Side-chain replacements in a minibinder against a Lysinibacillus phosphatase

The target is a Lysinibacillus phosphatase, or possibly one domain of it: MTTFYLVRHGETVWNKEHRLQGWLDSPLSENGILHAQKLGEQLKNIPFTAAYSSTSGRAKETLHYLTVGRKLAIHYEDDLREIFLGNWQGKTVEDIMVSNRFDYELYTHFPAQFVATHTESFGEVTERAMYTLKNIAKRYPHEHILIVSHGVTIKCMINAILERGIDQLWTAPHIEGTSVTIVERTEESWHVKVIGSTQHLQ

The starting design is a 76-residue minibinder: SDYEAFLADPDLDPDELLAAADEALERYVRRARRRGKDRLAERMAAAYRRYRQEFLDGNEAVFDDLKRMYRFFLNN

This is the structural model for those sequences.
Amino acid sequence: MTTFYLVRHGETVWNKEHRLQGWLDSPLSENGILHAQKLGEQLKNIPFTAAYSSTSGRAKETLHYLTVGRKLAIHYEDDLREIFLGNWQGKTVEDIMVSNRFDYELYTHFPAQFVATHTESFGEVTERAMYTLKNIAKRYPHEHILIVSHGVTIKCMINAILERGIDQLWTAPHIEGTSVTIVERTEESWHVKVIGSTQHLQ
Amino acid sequence: SDYEAFLADPDLDPDELLAAADEALERYVRRARRRGKDRLAERMAAAYRRYRQEFLDGNEAVFDDLKRMYRFFLNN
Repeated sequence: MTTFYLVRHGETVWNKEHRLQGWLDSPLSENGILHAQKLGEQLKNIPFTAAYSSTSGRAKETLHYLTVGRKLAIHYEDDLREIFLGNWQGKTVEDIMVSNRFDYELYTHFPAQFVATHTESFGEVTERAMYTLKNIAKRYPHEHILIVSHGVTIKCMINAILERGIDQLWTAPHIEGTSVTIVERTEESWHVKVIGSTQHLQ
Repeated sequence: SDYEAFLADPDLDPDELLAAADEALERYVRRARRRGKDRLAERMAAAYRRYRQEFLDGNEAVFDDLKRMYRFFLNN
């Protein structure tokens, strides 16, 4: 049984601006750094064998603050990146609502009807993310594994693990910056223990 | 070809687009209801009506969104 601790990266400058990032990047905010440090303290007694992070700078930065003073193997995986958002990357939601409103409404409110013409599809994100988790589970069949990834990618993982259709992608709870989702993998099944915990911020 | 040529016409009359989209929505809603997707159809119809009214109120920026909705109704 592999236990995954799925962490969304901390708040970034572009999060504060309501600006979409995808495969682009921005620095953690001061709160993003503080929240990552608080999570590191909460998780200090968990015997992580390895950490896997998205290759995005904001994920790497979150992992750094989360694991201060710890010795563990660190791996960076492109397949843990956020959804690729094509020409939406670097734009604010306000700009997108002016230029591409219907597609954005599908993305946010009708995810099963969203047509990925310049982005990844939610299915593509789900496939690469779940393949990565299953491979890590094969490598570490009895271990605790720290994963740092992104909001949409973690939603896709949860959705797949709970065997829900894409129409349920945005079902509560929200996956906040530095939130923790804990899932267990046996040889052929998943068990969700916690979704989107922000206990360290209280 | 058929609707893509219509949508690609640089002189496309907005009233023609709205009439075509109204008809396409009606057909889409009937198909969706036959598939047991009534709530989805009502949400899509509500979205279309909002964009349609916004266009009639002078927001020309939503014209391209109305084209995308027409295409969506035809293909779903």

The site comprises the target's helical residues R101, F102, D103, E105, L106, H109 and Q113, and its loop residues F110 and D167. All structures and outcomes here are computed, so read every effect on binding as a prediction. Each mutant carries one replacement in the binder and is compared with the incumbent, the best design so far. The first incumbent is the starting design, which has no reliable modeled position on the target.

M44R, in the binder's third helix, reduces predicted binding. It exchanges a hydrophobic side chain for a charged one, but neither design docks convincingly, so contacts cannot explain the loss.

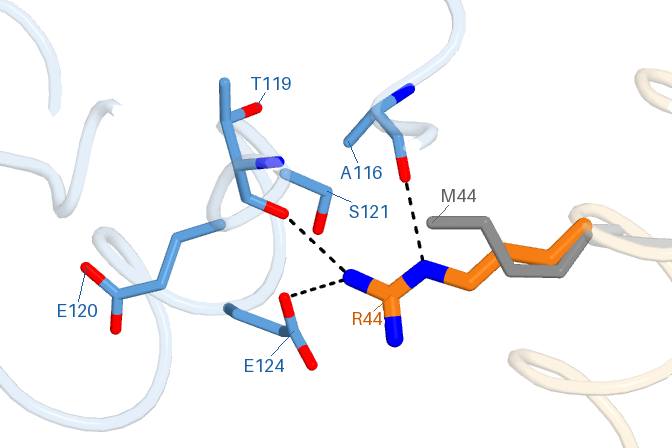
M44R near target A116, T119, E120, S121 and E124, with the old binder laid onto the new pose; close-ups show the old side chain in gray, the new in orange and target residues in blue. Here and below, any dashes link polar atoms that lie close in one sampled model; the discussion ignores those that don't recur across predictions.

M69F, in the fourth helix, is predicted to be deleterious. A rigid ring takes the place of a flexible chain, and the binder's placement stays too uncertain to say why that matters.

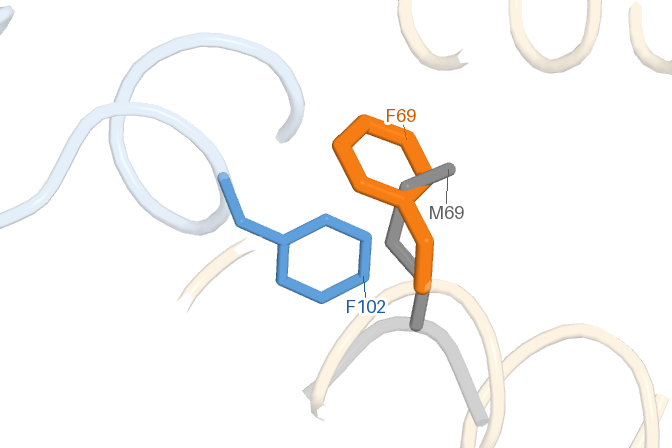
M69F and target F102.

A47F, in the third helix, leaves predicted binding essentially unchanged. The added bulk does not settle the binder onto the target, and alanine stays.

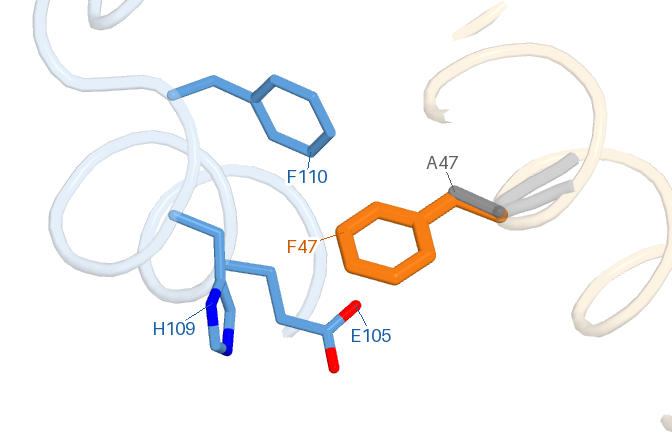
A47F with target E105, H109 and F110.

R68T is predicted to be neutral. It removes a positive charge from the fourth helix, with no dependable pose before or after. The starting design remains the incumbent.

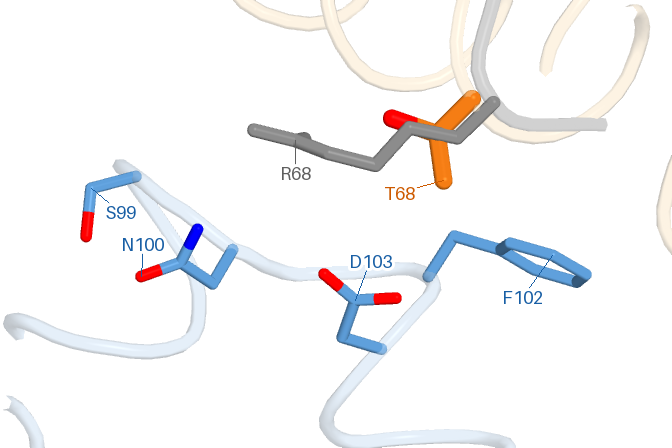
R68T with target S99, N100, F102 and D103.

R49Q improves predicted binding and becomes the incumbent. The binder now has a credible pose, yet Q49, in the third helix, makes no consistent contact with the target. Removing a charge from this arginine-rich helix may help indirectly, but the contacts offer no explanation.

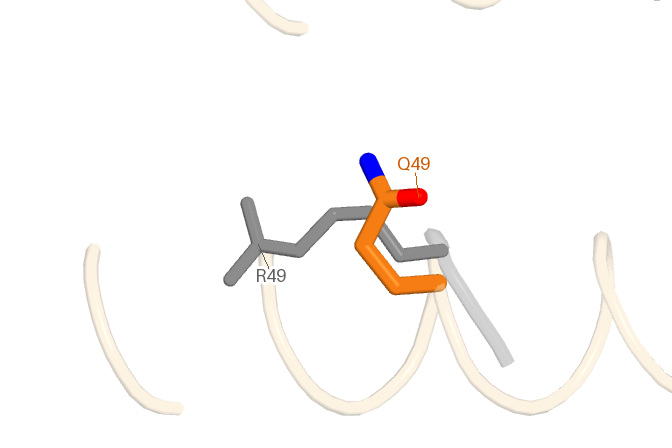
R49Q, with no target residue close enough to draw.

L40Q scores about level with the new incumbent and is not kept. The binder's L40, early in the third helix, rests against target F110 and Q113, whereas glutamine only grazes them. That packing appears to be dispensable.

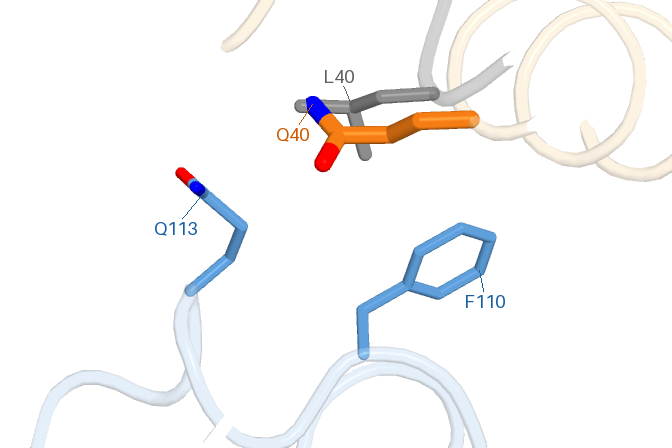
L40Q with target F110 and Q113.

E54D makes predicted binding much weaker. From the third helix, the binder's E54 forms a salt bridge with target R101, and with aspartate the pose becomes uncertain. The charge is the same, so the likely problem is that aspartate is one methylene shorter, and perhaps that it suits a helix less well.

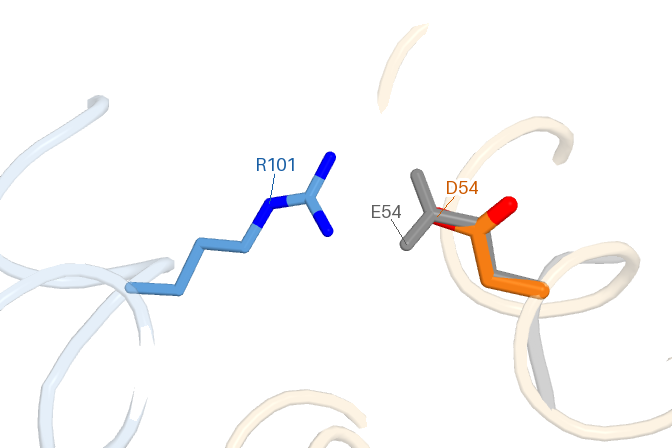
E54D and target R101, with the mutant laid onto the earlier design's pose.

L40H is expected to hurt binding. Leucine's packing against target F110 and Q113 gives way to an unreliable pose. Since glutamine is tolerated here, polarity alone is an unlikely cause; histidine's rigid ring may fit poorly.

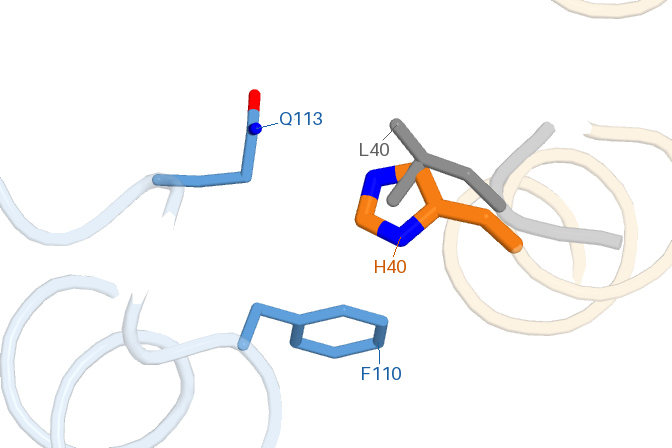
L40H with target F110 and Q113.

Y51D sharply reduces predicted binding. The binder's Y51, in the third helix, lies against target R101 and F102 and hydrogen bonds to the R101 backbone and to E105. The mutant has no well-defined pose. Aspartate probably fails twice over, giving up the aromatic surface and bringing a negative charge toward target E105.

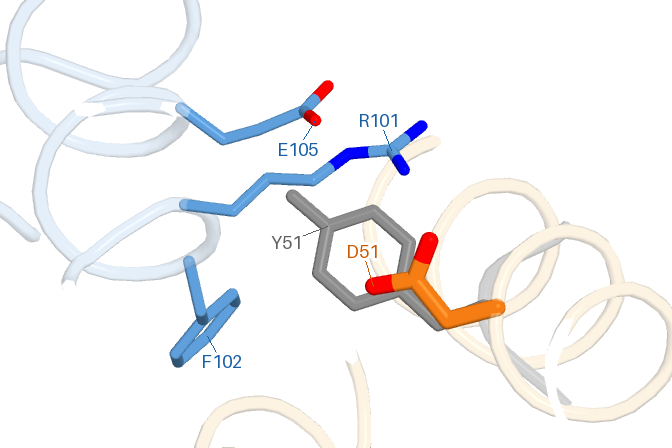
Y51D with target R101, F102 and E105, the mutant laid onto the earlier design's pose.

M44V scores far below the incumbent. Methionine nestles against target F102 and F110, while the valine mutant no longer docks reliably. Valine is hydrophobic too, but short and branched near the backbone. Together with the earlier loss from arginine, this suggests a need for both reach and nonpolar character.

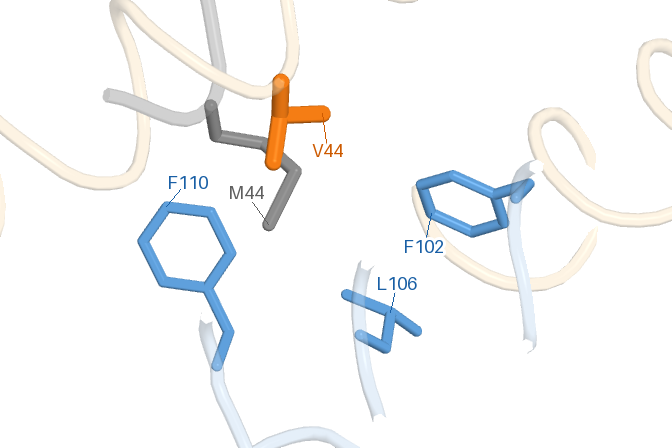
M44V with target F102, L106 and F110.

D65E is predicted to be strongly deleterious. The binder's D65, in the fourth helix, sits against target R101 and F102 and hydrogen bonds to their backbone. Glutamate leaves the pose in doubt, plausibly because its extra length cannot be accommodated so near the target's main chain.

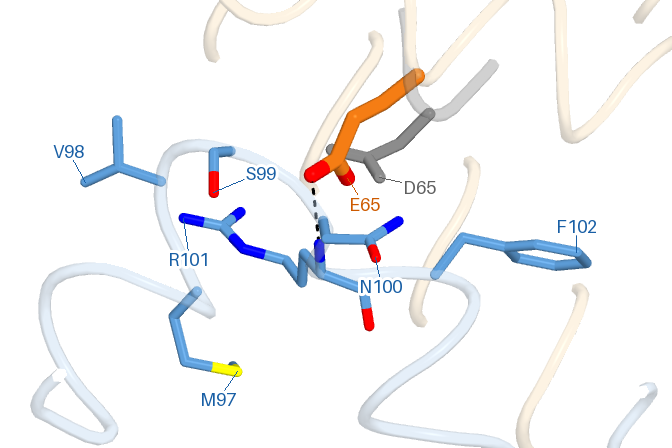
D65E with target M97, V98, S99, N100, R101 and F102.

M69F, now tried with Q49 present, makes predicted binding far weaker. The incumbent's M69 leans on target F102, and the mutant loses its defined placement. Both tests of this replacement are consistent with a space that suits a flexible chain better than a bulky ring.

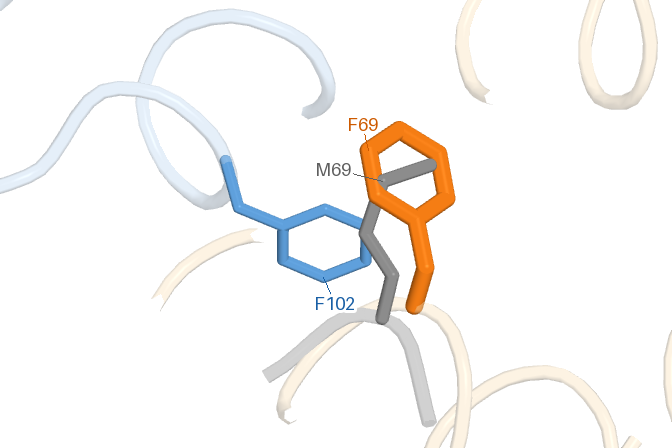
M69F and target F102, in the Q49 background.

R50Y greatly reduces predicted binding. The binder's R50, in the third helix, forms a salt bridge with target E105. Uncharged tyrosine cannot supply that pairing, which may be why no convincing pose remains.

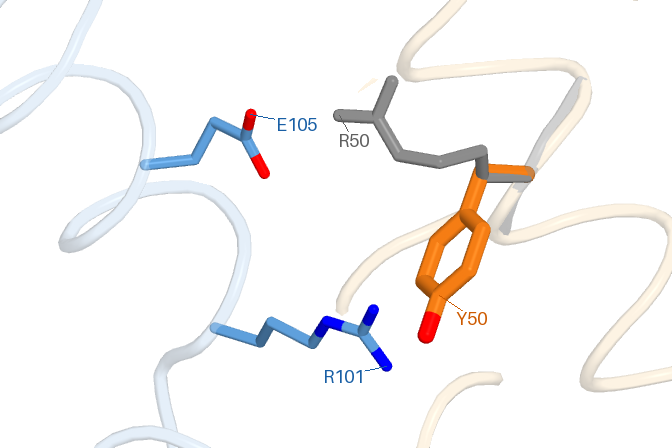
R50Y with target R101 and E105, the mutant laid onto the earlier design's pose.

A47F, now tried with Q49 present, is predicted to be beneficial and is carried forward. Alanine only brushes target E105, but phenylalanine packs against F102, E105 and F110, apparently filling a gap between the target's aromatic rings. The binder's Y51 also gains a hydrogen bond to the backbone of target F102, and its R68 comes to rest on that residue. The same replacement is neutral in the starting design, so a better-fitting side chain may count only once the binder has a settled pose.

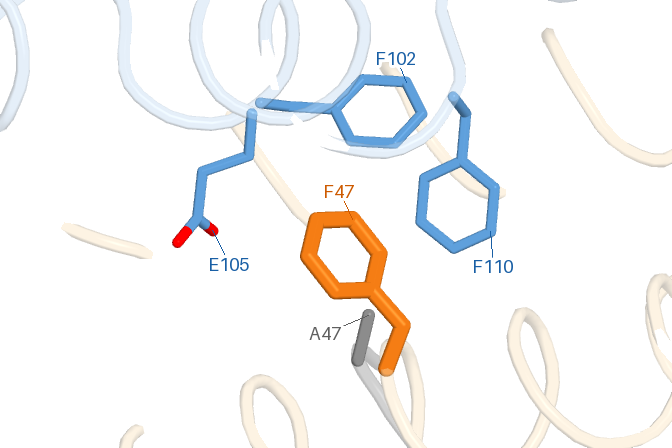
A47F with target F102, E105 and F110, in the Q49 background.

F72I makes predicted binding much stronger and joins Q49 and F47 in the incumbent. In the binder's fourth helix, F72 contacts target F102 and Q113, whereas I72 contacts L106 and Q113. The binder's F47 now reaches target L106 as well, and its loop residues K37 and N76 gain, respectively, a salt bridge with target D167 and a hydrogen bond to Q113. In exchange, binder L40 leaves target Q113, and binder Y51 and D65 lose their hydrogen bonds to the F102 backbone. The smaller side chain seems to let the binder reseat itself, so the gain probably reflects this wider rearrangement.

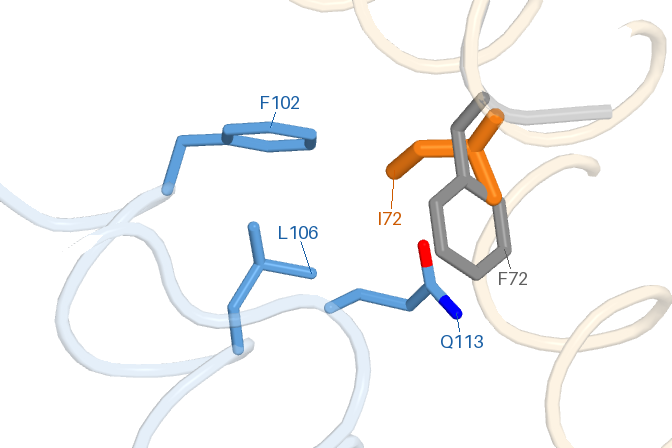
F72I with target F102, L106 and Q113, the old binder laid onto the new pose.

R50K leaves predicted binding about the same, and arginine is retained. Lysine preserves the salt bridge with target E105, although it also lies near the like charge of target R101. Set beside the tyrosine result, this suggests that positive charge matters more here than which residue supplies it.

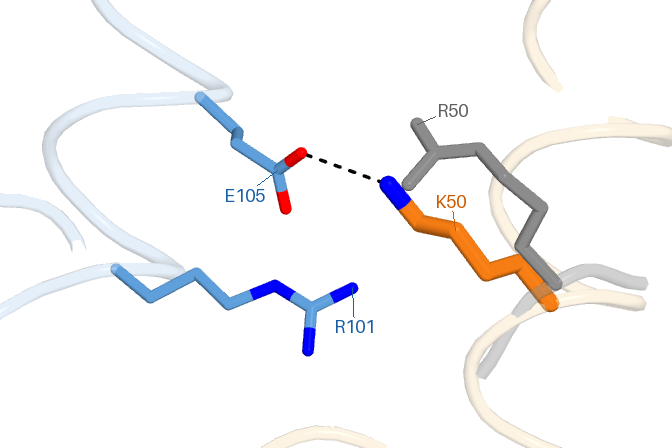
R50K with target R101 and E105.

F47T scores far below the incumbent. Phenylalanine spans target F102, E105, L106 and F110, while threonine merely skims E105 and F110. The binder's R43 also loses its hydrogen bond to the backbone of target H109, and its I72 parts from L106. Binder Y51 gains packing on target E105 and a hydrogen bond to the F102 backbone, without making up the difference. Like alanine, threonine is probably too small to fill this space.

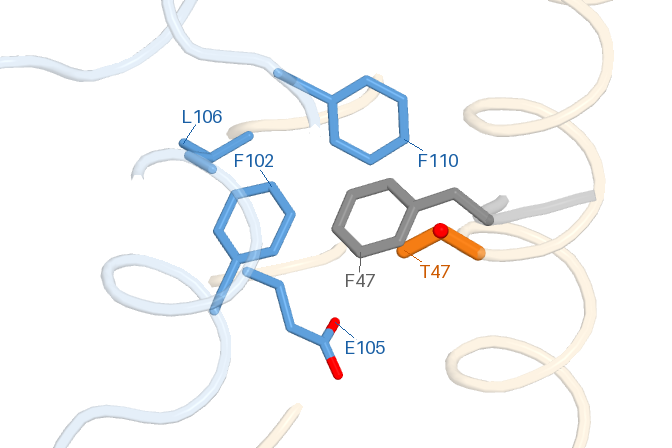
F47T with target F102, E105, L106 and F110.

The best design overall carries A47F, R49Q and F72I. Its predicted binding is far stronger than that of the start, and its interface is modeled with confidence: SDYEAFLADPDLDPDELLAAADEALERYVRRARRRGKDRLAERMAAFYQRYRQEFLDGNEAVFDDLKRMYRIFLNN

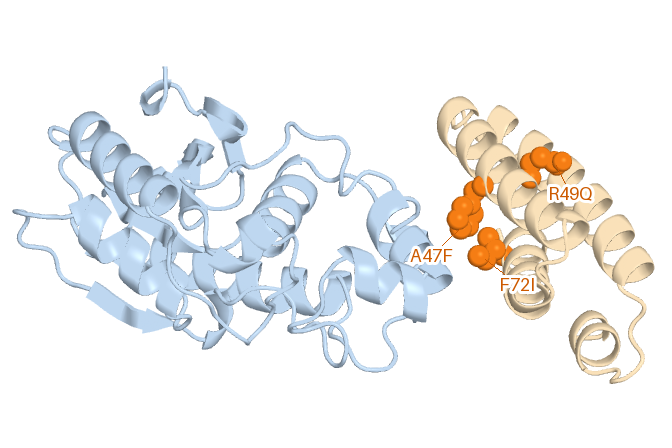
The whole final complex, with the target in pale blue, the binder in pale orange and the side chains that differ from the start as orange spheres.

For this target, the predictions favor a hydrophobic center that covers its F102, L106 and F110 from the binder's third and fourth helices. That means a large aromatic side chain at binder position 47, flexible methionines at 44 and 69, and isoleucine in preference to phenylalanine at 72. Tyrosine at 51 supplies both packing and hydrogen bonds at target R101, F102 and E105.

Around that center, the predictions favor charges of the right sign and length: glutamate at binder position 54 for target R101, arginine or lysine at 50 for target E105, and the short aspartate at 65 beside target F102. Glutamine is preferred to arginine at 49, for reasons the contacts do not reveal, and 40 accepts leucine or glutamine. In the final model, binder K37 and R68 also pair with target D167 and D103, while binder R43 and N76 hydrogen bond to the H109 backbone and Q113, though none of these contacts is tested on its own.

The predictions disfavor small side chains at binder position 47, valine or arginine at 44, aspartate at 51, and the rings tried at 40, 50 and 69. They also warn against assuming that aspartate and glutamate are interchangeable, since the swap is very costly at both 54 and 65.